Mutations in a nanobody modelled against a Puia dinghuensis sigma-70 region 2 protein

The nanobody covers a mostly helical surface of its target, an RNA polymerase sigma-70 region 2 domain-containing protein from Puia dinghuensis. This surface runs from an acidic end, through a hydrophobic middle, to a polar edge where a helix gives way to a loop. All structures and outcomes described here are predictions from a structural model, plausible but not verified by experiment.

Target sequence: MKNQAPKPKTQQAMKEMDPYAEEQELLLALEKREVKAFLRLFKDYNDDLMIFAYSQLNNQKKAEETVQELFEELWSAGRFKEIKPPIYKFLVGELSRICESKISQ

Starting nanobody: QVQLQESGGGLVQPGGSLRLSCAASGTIVSETLMGWYRQAPGKERELVASISKQGRTNYAESVEGRFTISRDNVKNTLYLQMNSLKPEDTAMYYCRDILSRSWGQGTQVTVSS

Here is the predicted structure of the unmutated complex.
């Protein structure tokens, strides 16, 4: 157990290049309300969430507002501790509920 | 695990047609949001067409009226019928299960005289 030094250096370099590469790192930063983590969450998931919302609502503006509502609720209500990995599955589940409520109106 | 295998790409003249197929396993095409994406050289991958669980279809403006997404639930297969092909449709085409974020390996479509 004497030649493991390159692995710690490799792990450190990977974290310095992308501190949010792992979902747990992103979630911890979100719980601390780091704005860069929130922007990363949006960057990683917004496009797919938009595609889903549009497929349910068939209205570009409503889809944009609905996805924005999801992110705003997560941020303003401090709901990041509620997110259970995989992050995307949680986001789609929440977005689906919001879309269903809008369709029934 | 989701596995997606595209086929049906190739070389075609402008104005021609192709039908892409995507055989799926580990997911049921009628129970998720399926899509076709494409990536032209030097460009970002873009959504071309999607079909929801409910059967609602959506298309990129650049292909609307020319492309048709469909599925065969018995064969668990997604299709993209591409008509009136143009040189700008030249790209690698990918099948995707959008709700699982799973990608196929892609099939090349080249529109050239």
């Amino acid at each position: 157990m004497k030649n493991q030094a390159p692995k710690p250096k490799t792990q450190q370099a990977m974290k310095e290049m992308d501190p949010y590469a792992e979902e747990q790192e992103l979630l911890l930063a979100l719980e601390k309300r780091e704005v860069k983590a929130f922007l990363r969450l949006f960057k990683d998931y917004n496009d797919d969430l938009m595609i889903f919302a549009y497929s349910q609502l068939n209205n570009q503006k409503k889809a944009e507002e609905t996805v924005q509502e999801l992110f705003e609720e997560l941020w303003s209500a401090g709901r990041f501790k509620e997110i259970k990995p995989p992050i995307y599955k949680f986001l789609v589940g929440e977005l689906s509920r919001i879309c269903e409520s809008k369709i029934s109106q | 695990q989701v596995q997606l295998q595209e086929s049906g790409g190739g070389l075609v003249q402008p104005g021609g047609s192709l039908r892409l197929s995507c055989a799926a396993s580990g997911t049921i095409v009628s129970e998720t949001l399926m899509g076709w994406y494409r990536q032209a050289p030097g460009k970002e991958r873009e959504l071309v067409a999607s079909i929801s669980k409910q059967g609602r279809t959506n298309y990129a403006e650049s292909v609307e009226g020319r492309f048709t997404i469909s599925r065969d639930n018995v064969k668990n297969t997604l299709y993209l019928q591409m008509n009136s092909l143009k040189p700008e449709d030249t790209a690698m085409y990918y099948c995707r299960d959008i709700l699982s974020r799973s990608w196929g390996q892609g099939t090349q479509v080249t529109v050239s005289s």

Residues are numbered sequentially along each chain, not by an antibody scheme. At the outset, binder R96 and R101 in CDR3 pair with target D48. Binder L33, L47, I98 and L99 cover the patch formed by target I51 and F52, while CDR2 meets the polar edge around target S55.

With N58→D + L99→M, predicted affinity increases over the starting design. Binder position 58, in CDR2, rests against target Y54 as either residue. In CDR3, methionine keeps the leucine's contact with target F52 and also reaches V92, so a longer, flexible side chain may fill this hydrophobic surface better. This mutant alone cannot apportion the credit, and both mutations are carried forward.

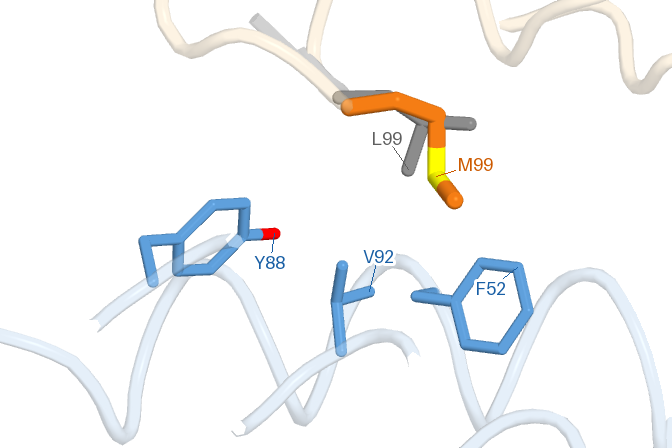
Binder L99→M beside target F52, Y88 and V92, with the old side chain in gray, the new one in orange and target residues in blue. Throughout, dashed lines are the polar contacts of just the one model drawn; a bond that most other predictions lack is treated as absent in the text.

L33→S makes the modelled interaction much weaker than in the best design so far. The CDR1 leucine lies against target I51, F52 and S55, whereas the serine mutant cannot be placed reliably on the target. A small polar side chain probably leaves this hydrophobic patch uncovered, and leucine stays.

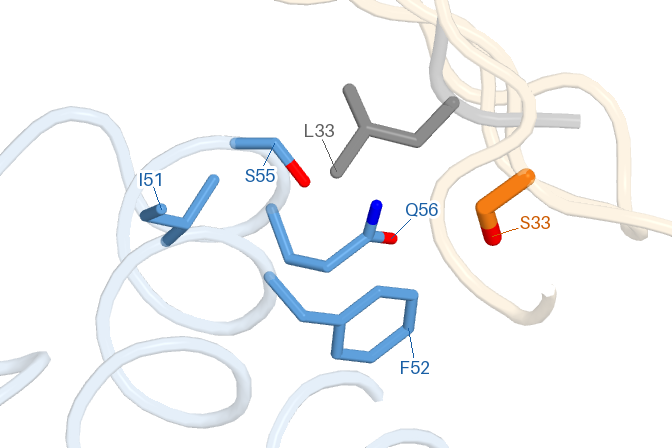
Binder L33→S with target I51, F52, S55 and Q56.

Q54→D + M99→L is computed to be strongly unfavorable and is discarded. Binder Q54, in CDR2, hydrogen-bonds to target Q56, but the shorter, charged aspartate finds no lasting partner. Leucine at 99 still touches target F52 but gives up V92. Either loss could contribute.

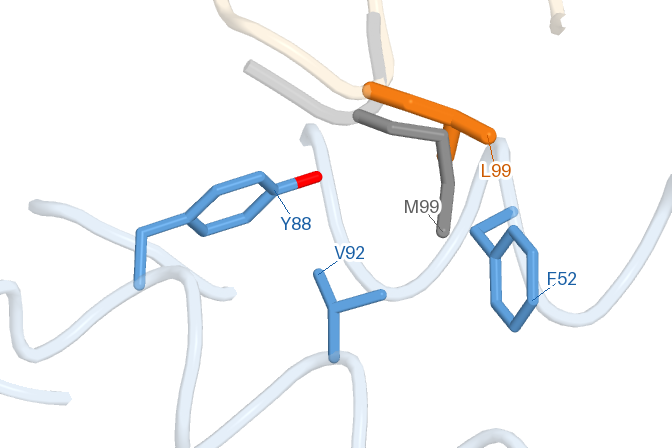
Binder M99→L near target F52, Y88 and V92.

For R96→K + R101→M, predicted binding is greatly reduced. Both binder arginines form salt bridges with target D48, and R101 also hydrogen-bonds to the backbone of target D44 and lies against Y45 and Y88. The mutant has no dependable bound arrangement. Removing a positive charge at the acidic end is a plausible cause, though the mutations are not separated, and neither is kept.

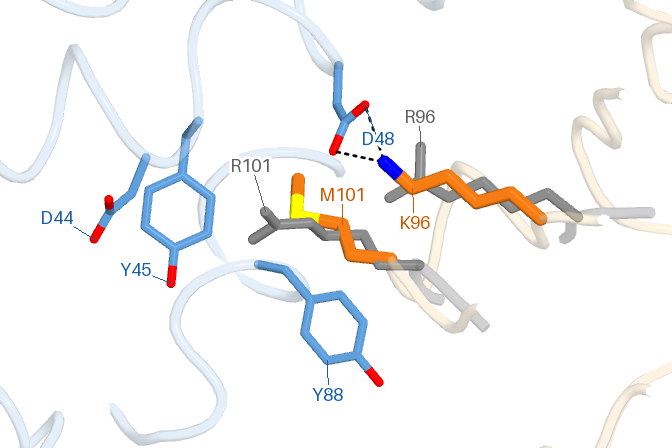
Binder R96→K + R101→M with target D44, Y45, D48 and Y88.

I98→L is expected to hurt and is not adopted. In the best design so far, this CDR3 isoleucine touches target I51 while its backbone hydrogen-bonds to target Y88. Leucine preserves the hydrophobic contact but loses the bond, suggesting that isoleucine's branching near the main chain helps position the loop.

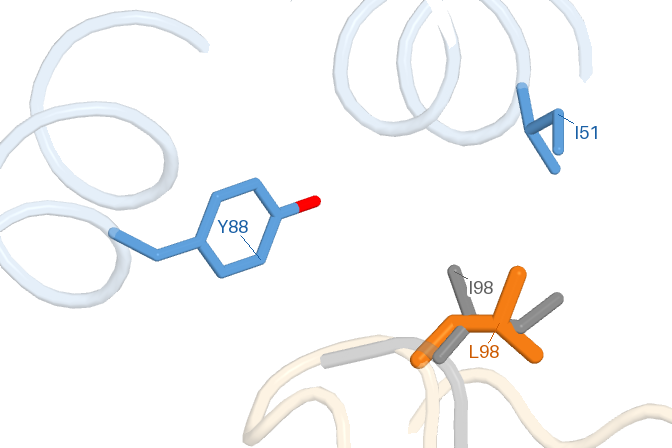
Binder I98→L beside target I51 and Y88.

With R56→N + I98→R, predicted affinity decreases sharply. Binder R56, in CDR2, had bonded to the backbone of target S55 and touched target N58, while I98 engaged target I51 and Y88. The mutant's placement is uncertain. A charge beside hydrophobic I51 could be costly, as could the shorter reach at 56, and both mutations are dropped.

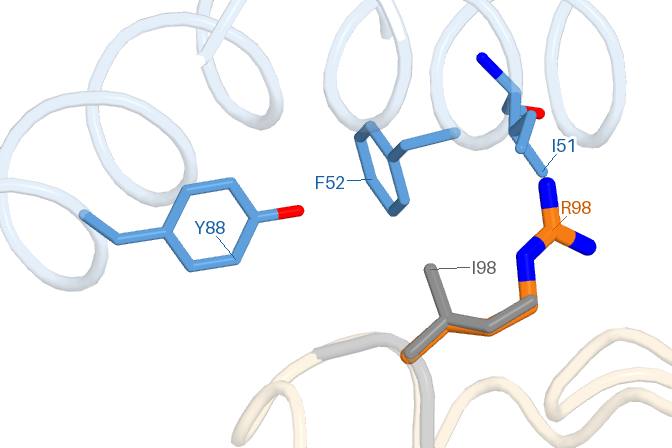
Binder I98→R, overlaid on the earlier design's pose, with target I51, F52 and Y88.

R101→Y leaves the modelled interaction far weaker, with no well-defined binding mode. Tyrosine could in principle stack against target Y45 and Y88, but it cannot replace the salt bridge to D48. This single mutation suggests that aromatic bulk is no substitute for the arginine, which is retained.

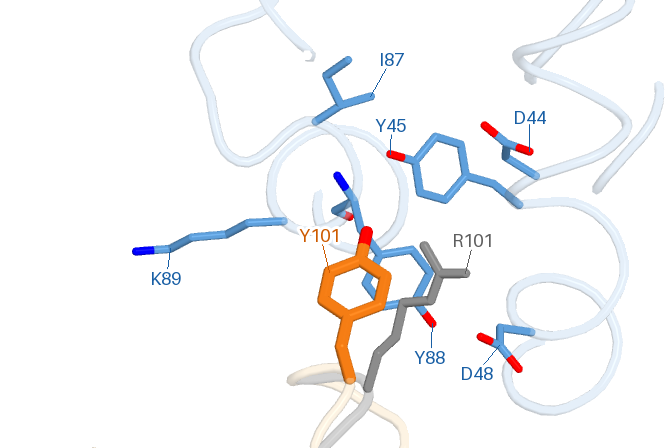
Binder R101→Y, superimposed on the earlier design's pose, near target D44, Y45, D48 and Y88.

R56→G is computed to be unfavorable and is set aside. The arginine's hydrogen bond to the target S55 backbone and its contact with target N58 disappear, and glycine makes no stable contact in their place. Lacking a side chain, it may also loosen CDR2.

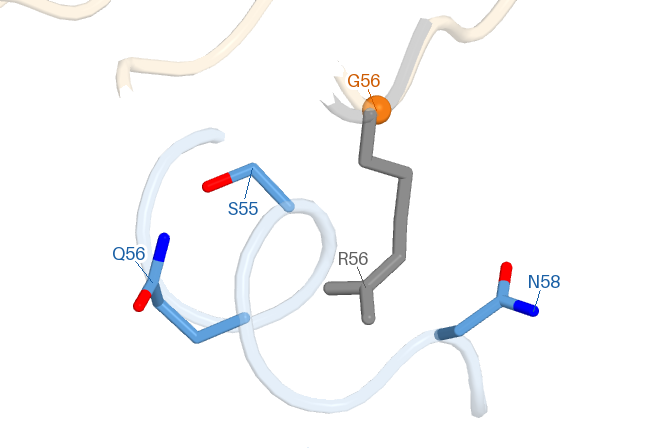
Binder R56→G with target S55, Q56 and N58.

M99→D + R101→M is expected to hurt severely, and the model settles on no convincing complex. Aspartate puts a negative charge where binder M99 met target F52 and V92, while methionine at 101 cannot reproduce the arginine's polar bonds to target D44 and D48. Both look like poor chemical matches, and neither is carried forward.

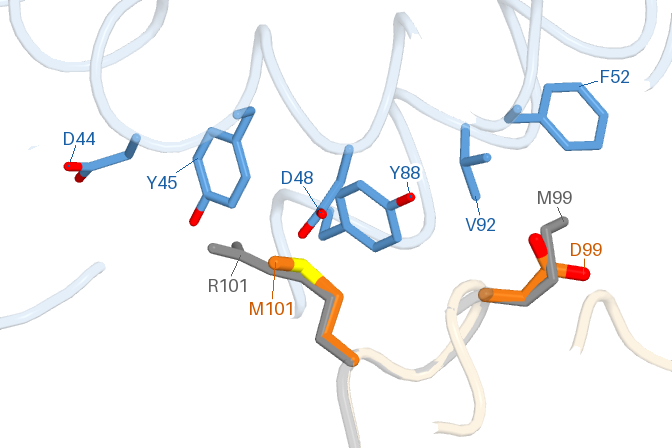
Binder M99→D + R101→M, overlaid on the earlier design's pose, with target D44, Y45, D48, F52, Y88 and V92.

R96→K + R101→V greatly reduces predicted binding and is rejected. How this mutant would sit is unclear. Valine is uncharged and probably too short to span target D44, D48 and Y88 as arginine does. Lysine keeps the charge at binder position 96, but whether it could hold the salt bridge to D48 remains unresolved.

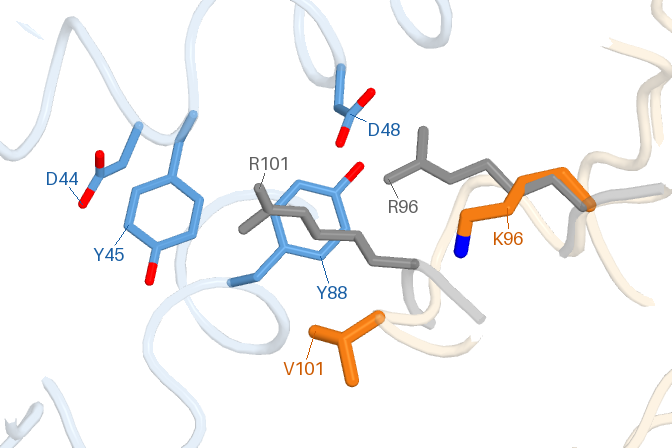
Binder R96→K + R101→V, placed on the earlier design's pose, with target D44, Y45, D48 and Y88.

With S52→N, the modelled interaction gets stronger. The CDR2 serine only grazes target S55 and Q56, whereas asparagine hydrogen-bonds to the backbone of S55. Its longer amide side chain appears to bridge a gap that the hydroxyl cannot. N52 joins the best design so far.

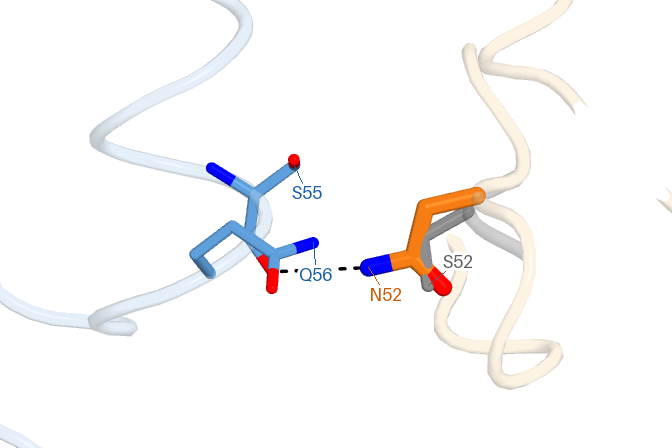
Binder S52→N beside target S55 and Q56.

S100→T is computed to be favorable and is carried forward. Neither residue at this CDR3 position makes lasting contact with the target, so the contacts do not explain the gain. An effect of the branched threonine on loop shape is one possibility.

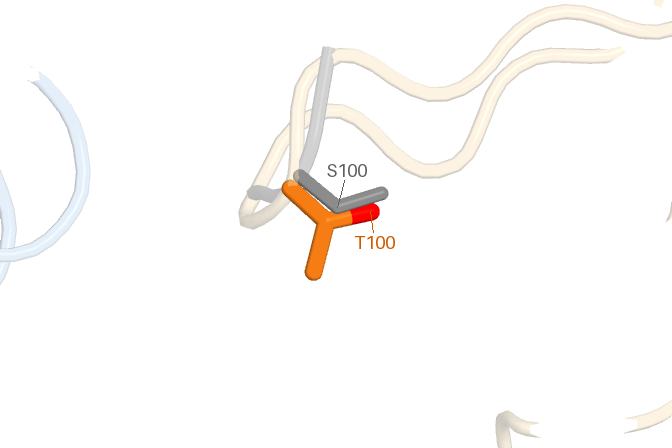
Binder S100→T, with no target residue near enough to be drawn.

After R101→K, predicted affinity decreases steeply. Lysine keeps the arginine's contacts with target D44, Y45, D48 and Y88, but the surrounding interface changes. Binder I98 loses target I51 and its backbone bond to Y88, touching D48 instead. Binder L33 loses target S55, and binder T100 now meets Y88. Arginine's length and flat guanidinium group may therefore help seat the nanobody in a way that charge alone cannot, and R101 stays.

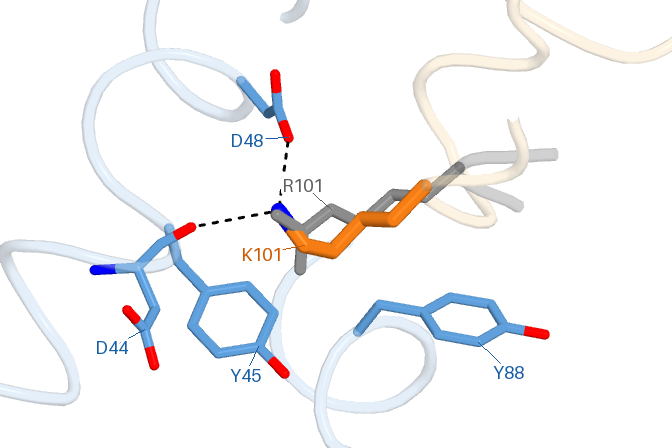
Binder R101→K with target D44, Y45, D48 and Y88.

R56→Q + R96→Q makes the modelled interaction much weaker and yields no trustworthy placement. In the best design so far, binder R56 touches and hydrogen-bonds to target N58, and R96 pairs with target D48. Glutamine can form hydrogen bonds but not a salt bridge, which may matter at 96, although either mutation could be responsible. Both arginines remain.

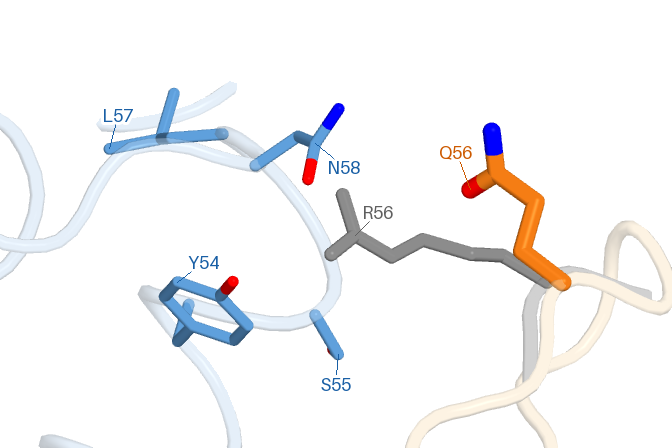
Binder R56→Q, overlaid on the earlier design's pose, near target Y54, S55, L57 and N58.

D58→N leaves predicted binding essentially unchanged, and D58 is kept. Either binder residue rests on target Y54, while binder R56 trades its hydrogen bond to target N58 for bonds to the backbone of S55 and Q56. Because this reversion has so little effect, the earlier gain from N58→D + L99→M probably comes mainly from the methionine.

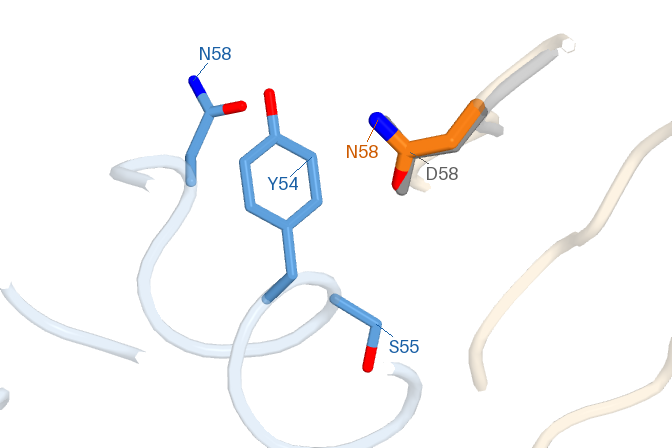
Binder D58→N with target Y54, S55 and N58.

L33→I is expected to hurt badly and is not kept. Isoleucine still touches target F52 and S55 but loses I51. Further away, binder Q54 loses its bond to target Q56, D58 its contact with target Y54, and I98 its backbone bond to target Y88. Moving a single branch point seems enough to disturb the fit across the interface.

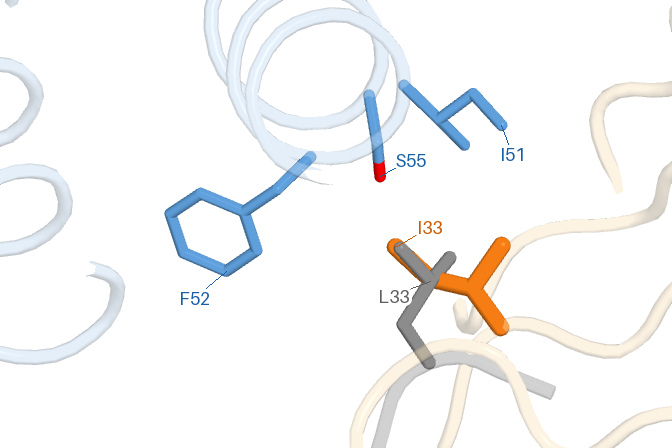
Binder L33→I beside target I51, F52 and S55.

The best design overall carries S52→N + N58→D + L99→M + S100→T. Its predicted binding is greatly improved over the start, and its interface is modelled with confidence.

Final nanobody: QVQLQESGGGLVQPGGSLRLSCAASGTIVSETLMGWYRQAPGKERELVASINKQGRTDYAESVEGRFTISRDNVKNTLYLQMNSLKPEDTAMYYCRDIMTRSWGQGTQVTVSS

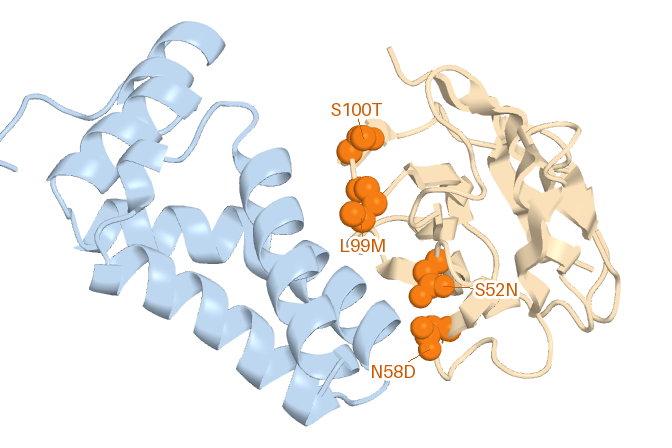
The whole final complex, with the target in pale blue, the binder in pale orange and side chains that differ from the start as orange spheres.

For the target's hydrophobic middle, the predictions favor precisely shaped nonpolar side chains on the binder: leucine at 33 over I51 and F52, isoleucine at 98 on I51, and methionine at 99 reaching from F52 to V92. Framework L47 also covers I51 but is untested. At the acidic end they favor arginine at 101 and, less certainly because it is never changed alone, at 96. At the polar edge they favor side chains long enough to form hydrogen bonds, namely binder N52, R56 and probably Q54. Binder position 58 accepts aspartate or asparagine, and threonine is preferred to serine at 100. The predictions argue against shortening these contact residues, placing charges on the hydrophobic patch, or assuming that exchanges of leucine with isoleucine, or arginine with lysine, are harmless.